Ranking nanobody variants against the RsbU N-terminal domain

The surface this nanobody covers is mostly helical, with leucine, valine and isoleucine side chains set among arginines and acidic residues, and a short loop alongside. It belongs to an Actinomycetes protein annotated as containing the N-terminal domain of the phosphoserine phosphatase RsbU.

Target sequence: MTRLEDLLRDYRAAFLRYLPQRSEAALALGYQLGRNAIDDRVSLLNLVGVHHRVLAEVLAGAPEQDIPSITAAASDFLVEVLSTFDMAHRSVHDRPAPFPMHE

Starting nanobody: EVQLVESGGGLVQPGGSLRLSCAASGFTFFFSVEYWVRQAPGKGLEWVSEIVSGGGDTKYPDSVKGRFTISRDNAKNTLYLQMNSLRPEDTAVYYCAKLVLTPGLRLQEYRGQGTLVTVSS

Predicted starting complex, target first:
């Protein structure tokens, strides 16, 4: 779908900007990706798939000395991206819901 | 030192074609994203196409899909944009850009000075 392809592009750009210094400003791009994915109704599994594809692209040519830093950054970035899904999950649990918790 | 050199802009009639070039020199990287953006008179920047190093994945917005093709000649380290079936609304300054990742995880962003494309009778 076009939305998944747009997410891939945006994820790649944001991840690249995060890698050098792992700054809070760059991490906020990850948070916005998660919010956009929810708004666009992108599934959690598709979002994780995008993460894995971007990580594989970057690692394919990565110097051995950079691999530990790339993988650590990827872990922290993915957590930030997924934080919006965690907040949505908590919101459902923190409010009485008349319907099943599955979506 | 990294340099981006753009060429290929000009005046063309509607329905015509142009090929833009962006020659890059002077750097070493292990990953890059390369792309074209354009800015029409009085408008903001619009992303036009993108290619990832290794060359497989290309992307286009609906406004140019089917008419524009991004490509790269790795031997010449040159990025191209083939623009076909040009319309007056394609009139803009076109910029090539590169986002490169080098050993030690340094990110560098480069943008050319732009090349004017005018589509007019």
């Amino acid at each position: 779908m076009t939305r998944l392809e747009d997410l891939l592009r945006d994820y790649r750009a944001a991840f690249l900007r995060y890698l050098p210094q792992r700054s809070e400003a760059a991490l906020a791009l990850g948070y916005q990706l998660g919010r956009n994915a929810i708004d666009d109704r992108v599934s959690l599994l598709n979002l994780v798939g995008v993460h894995h594809r971007v990580l594989a692209e970057v690692l394919a040519g990565a110097p051995e000395q950079d691999i530990p830093s790339i993988t650590a950054a990827a872990s922290d970035f993915l957590v930030e991206v997924l934080s919006t899904f965690d907040m949505a999950h908590r919101s459902v649990h923190d409010r009485p819901a008349p319907f099943p918790m599955h979506e | 030192e990294v340099q981006l050199v753009e060429s290929g802009g000009g005046l063309v009639q509607p329905g015509g074609s142009l090929r833009l070039s962006c020659a890059a020199s002077g750097f070493t990287f292990f990953f890059s994203v390369e792309y074209w953006v354009r800015q029409a008179p009085g408008k903001g920047l619009e992303w036009v196409s993108e290619i990832v190093s290794g060359g497989g994945d290309t992307k286009y917005p609906d406004s140019v899909k089917g008419r524009f093709t991004i490509s790269r000649d790795n031997a010449k380290n040159t990025l191209y944009l083939q623009m076909n079936s040009l319309r007056p609304e394609d009139t803009a300054v076109y910029y090539c850009a590169k986002l490169v990742l080098t050993p030690g995880l340094r990110l560098q962003e480069y943008r050319g000075q732009g090349t004017l494309v005018t589509v007019s009778s």

Both chains are numbered sequentially, with no antibody scheme. All structures here are modeled, and every verdict on binding is a prediction drawn from them, not a measurement. Each candidate adds mutations to the template, meaning the best nanobody so far.

Putting L99Y into the template leaves its predicted grip about the same. Leu99 in CDR3 only grazes the target's Leu16 and Arg17, and tyrosine grazes Arg17 alone, while binder Glu50 stops packing against target Arg9. The larger ring seems to find nothing useful, and leucine stays.

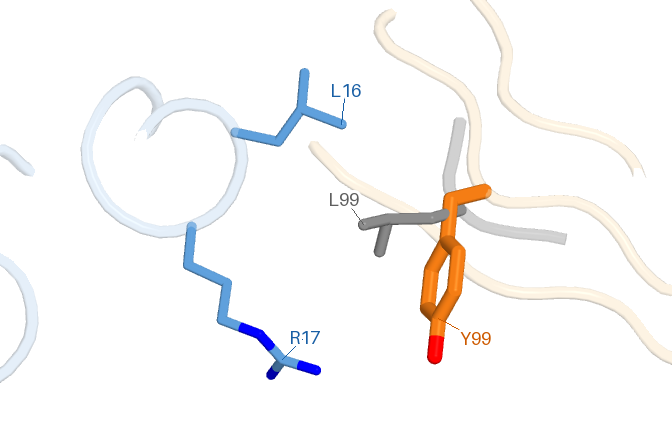
L99Y beside target Leu16 and Arg17, with the old side chain gray, the new one orange and target residues blue. Here and below, any dashes link polar atoms that lie close in one sampled model; the text follows the consensus of the predictions, so the two can differ.

Assessed for binding, the G104D candidate is predicted to hold far more weakly than the template. Gly104 in CDR3 makes a backbone hydrogen bond to target Asp66, and the mutant cannot be placed reliably. Aspartate may repel that acid, or the loop may need glycine's flexibility and small size.

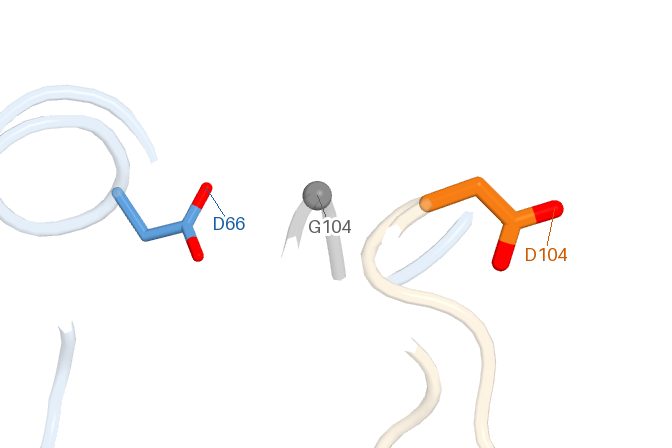
G104D laid onto the template's pose, with target Asp66.

L107W: a much worse binder, by prediction. Leu107 in CDR3 rests against target Leu16 and Arg17, whereas the tryptophan version finds no dependable binding mode. Its double ring may be too bulky for the spot.

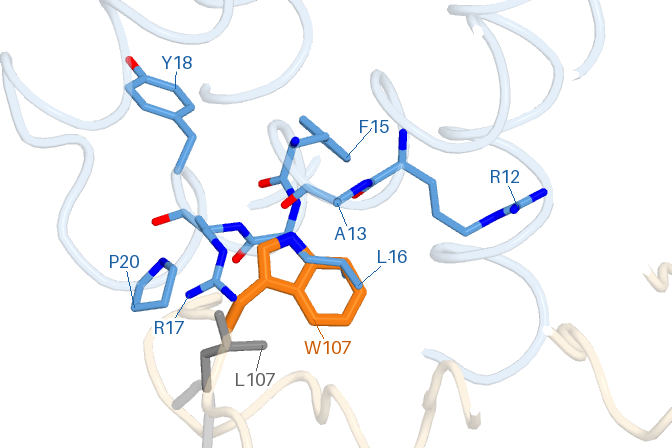
L107W laid onto the template's pose, among target residues including Leu16, Arg17 and Pro20.

Against the target, the L107Y candidate is expected to perform far worse than the template. This smaller aromatic also leaves the docking uncertain, suggesting that target Leu16 and Arg17 suit leucine's shape better than a flat ring.

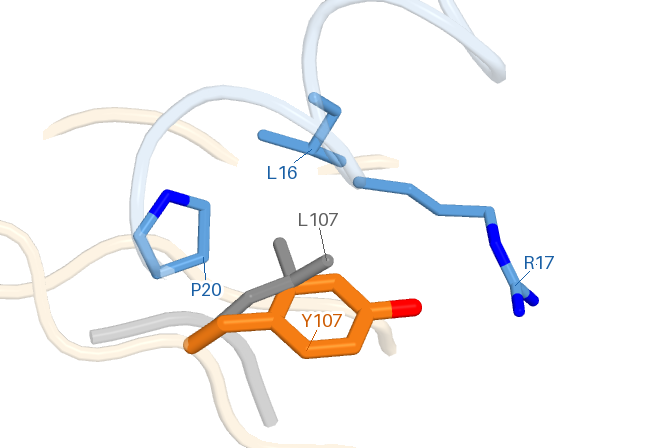
L107Y with target Leu16, Arg17 and Pro20.

Checked in silico, T102S looks like an upgrade and becomes the template. This CDR3 residue only brushes target Asp66, with or without threonine's methyl group, so its own contacts do not explain the gain. Binder Leu99 now packs against target Ala13, perhaps because the loop settles differently.

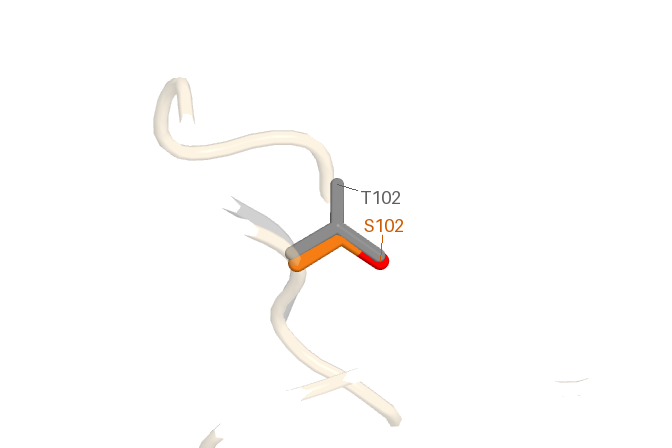
T102S, with no target residue near enough to draw.

Adding F31N+G104F to the template greatly loosens its predicted grip. Phe31 in CDR1 lies against target Arg12, Leu16, Glu57 and Val58, and Gly104 bonds to target Asp66, but the double mutant has no trustworthy placement. Losing a broad hydrophobic contact could be responsible, as could crowding CDR3 with a ring.

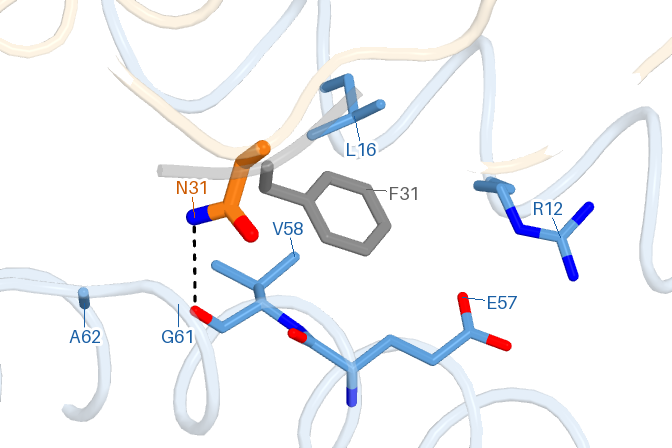
F31N with target residues including Arg12, Leu16, Glu57 and Val58.

When G104Y+L105T is modeled, it binds far less strongly than the template. Next to Gly104, binder Leu105 normally sits against target Asp66 and Ile70, and the shorter, polar threonine would probably cover them less well. No reliable complex emerges, and the mutations cannot be separated, although the result fits a need for glycine at 104.

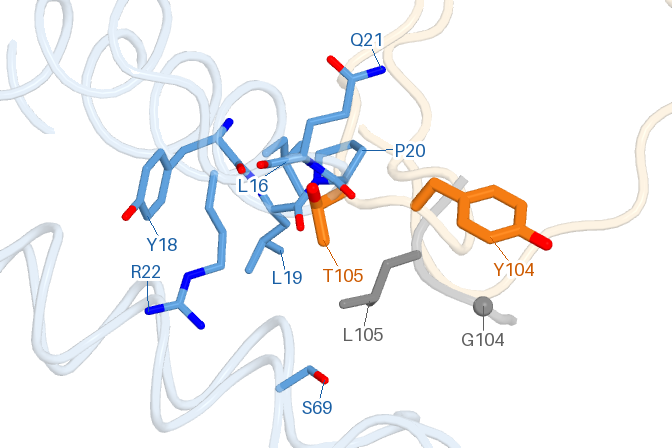
G104Y+L105T laid onto the template's pose, with target residues including Leu19, Pro20 and Ser69.

G54T+G55S: a better predicted binder, and both mutations carry forward. Neither CDR2 glycine had a lasting contact. Now Thr54 hydrogen-bonds to the backbone of target Glu57 and touches target Ala60, while Ser55 bonds to and packs against that same glutamate. Small hydroxyl side chains seem to suit this helix end, though neither earns the credit alone. Elsewhere, binder Glu50 gains a salt bridge to target Arg9 and binder Val52 reaches target Glu57, while the binder's Leu99 and Glu109 let go of target Ala13 and Arg17, respectively.

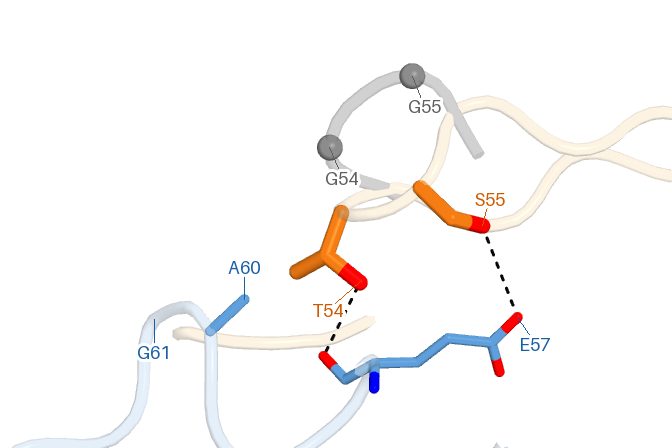
G54T+G55S with target Glu57, Ala60 and Gly61.

The S102R candidate performs on par with the template in the model, so serine stays. Arginine might be expected to pair with target Asp66, but like serine it only skims that residue and forms no salt bridge.

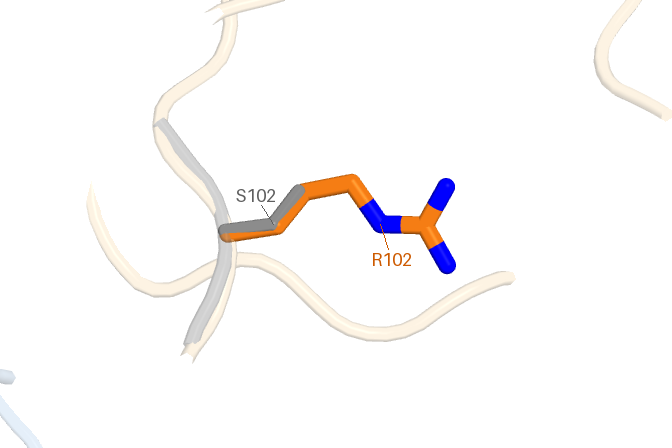
S102R, with no target residue close enough to show.

On a computational check, E50V looks like a downgrade. Glu50 in CDR2 packs against target Arg9 and forms salt bridges with target Arg9 and Arg12, while valine keeps no stable contact. Removing the arginines' countercharge is the likely cost. New contacts from binder Leu105 to target Ser69 and from binder Glu109 to target Arg17 do not make up for it.

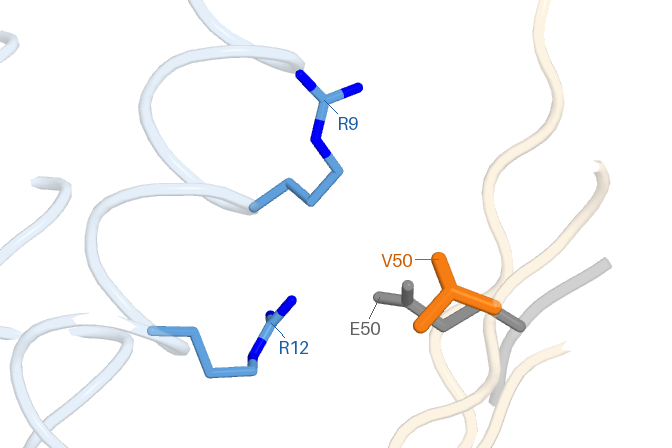
E50V with target Arg9 and Arg12.

Grafting T54R+L107I onto the template sharply weakens its modeled hold. The pair replaces both the threonine bonded to target Glu57 and the leucine against target Leu16 and Arg17, and no convincing arrangement results. Arginine may be too long, or isoleucine may branch too near the backbone, but the two effects cannot be told apart.

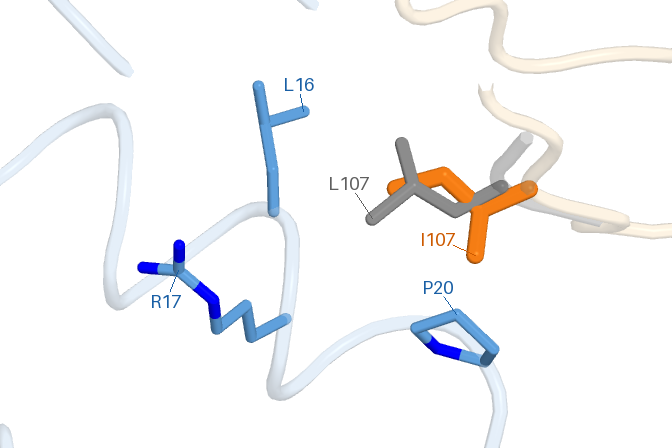
L107I with target Leu16, Arg17 and Pro20.

Binding is assessed for L101V+L107K, and the prediction falls far below the template's. Leu101 in CDR3 only lightly touches target Leu16, Leu19 and Val58, and the mutant's position is unresolved. A lysine beside target Arg17 is a reasonable suspect, given the like charges and the other results at 107, but valine may contribute too.

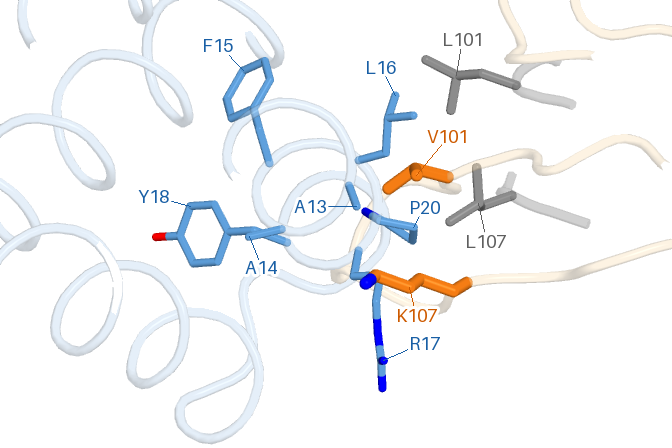
L101V+L107K laid onto the template's pose, with target residues including Leu16, Arg17 and Pro20.

K59Y: a stronger binder as computed, and the new template. Lys59 in CDR2 lay against target Glu5 and formed a salt bridge with target Asp6. Tyrosine spreads over target Met1, Glu5, Leu8 and Arg9 and hydrogen-bonds to target Arg12. That wider coverage apparently outweighs losing both the bridge and binder Ser55's hold on target Glu57. Binder Glu109 also regains its bridge to target Arg17.

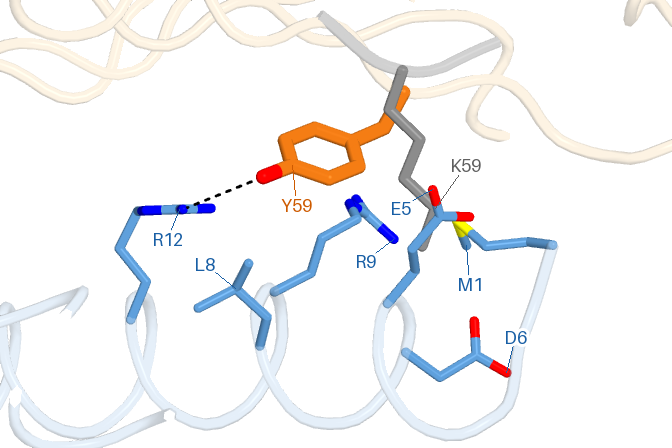
K59Y with target Met1, Glu5, Asp6, Leu8, Arg9 and Arg12.

Against the target, P103R is predicted to do about as well as the template. Pro103 in CDR3 rests on target Pro63. Arginine keeps that contact and adds packing and a hydrogen bond to target Gln65, but the cost of ordering a flexible side chain may cancel the benefit. Proline is retained.

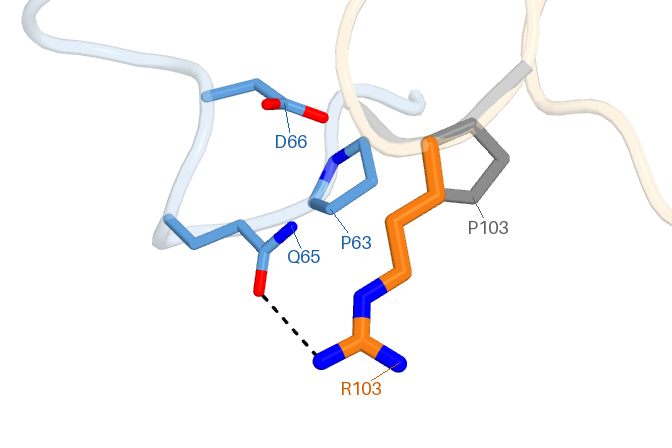
P103R with target Pro63, Gln65 and Asp66.

Tested in silico, F30V looks like a large downgrade. Phe30 in CDR1 spans target Val58, Gly61, Ala62, Pro63 and Ile70, of which valine reaches only Gly61 and Ala62. Binder Pro103 also comes away from target Pro63. Being hydrophobic is apparently not enough here without the ring's reach.

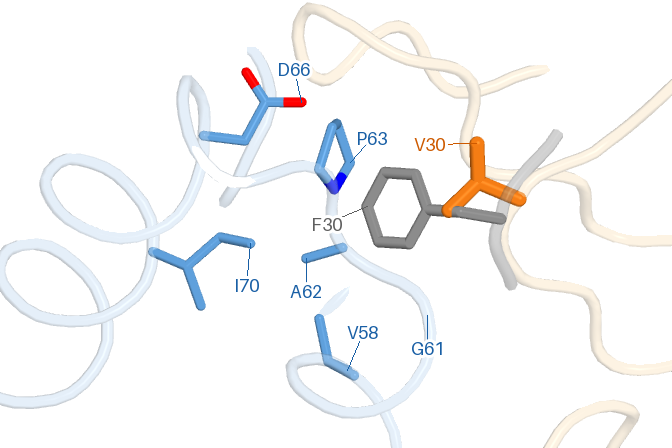
F30V with target residues including Val58, Gly61, Ala62, Pro63 and Ile70.

Introducing S55T+E109A loosens the template's predicted grip. Binder position 55 just brushes target Glu57 either way, whereas alanine at 109 in CDR3 removes the salt bridge to target Arg17. Binder Glu50 loses its bridge to target Arg9, and binder Tyr59 trades its contacts with target Arg9 and Arg12 for a hydrogen bond to target Arg53. The missing acid is a plausible cause, but neither mutation is tested alone.

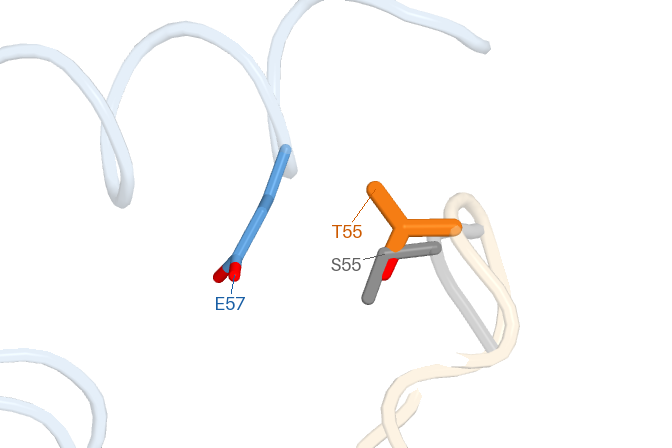
S55T with target Glu57.

Evaluated for binding, D57Q is expected to attach less strongly than the template. Asp57 in CDR2 forms a salt bridge with target Arg53, despite sitting near the like-charged target Glu57. Neutral glutamine hardly reaches Arg53, so the bridge seems worth more than relief from repulsion. The binder's Glu50 and Tyr59 also lose interactions with target Arg9 and its Thr54 leaves target Ala60, although its Leu99 gains packing against target Ala13 and Arg17.

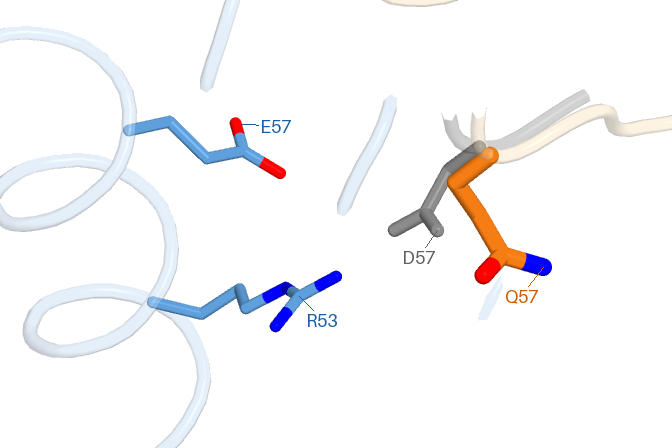
D57Q with target Arg53 and Glu57.

The best design overall carries G54T+G55S+K59Y+T102S. Its interface is modeled with confidence, and it is predicted to bind far better than the starting nanobody.

Final sequence: EVQLVESGGGLVQPGGSLRLSCAASGFTFFFSVEYWVRQAPGKGLEWVSEIVSTSGDTYYPDSVKGRFTISRDNAKNTLYLQMNSLRPEDTAVYYCAKLVLSPGLRLQEYRGQGTLVTVSS

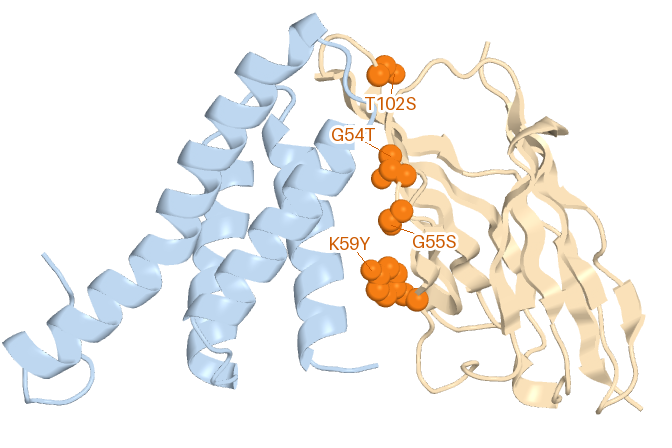
The final complex, with the target pale blue, the binder pale orange and side chains that differ from the start as orange spheres.

For this target, the predictions favor well-fitted hydrophobic residues in CDR1 and CDR3: Phe30 across the target's loop from Gly61 to Pro63, Phe31 against target Leu16 and Val58, Leu105 on target Ile70, and Leu107 on target Leu16 and Arg17. The evidence is firmest at 30 and 107, since 31 and 105 change only alongside Gly104. They also favor acids at binder positions 50, 57 and probably 109 to meet the target's arginines, tyrosine at 59 against its N-terminal helix, small hydroxyl residues at 54 and 55 taken together, and serine over threonine at 102.

The models argue against replacing the binder's Gly104, putting an aromatic at 107, shrinking Phe30 or neutralizing those acids. Tyrosine at 99 and arginine at 102 or 103 are tolerated, but bring no predicted gain.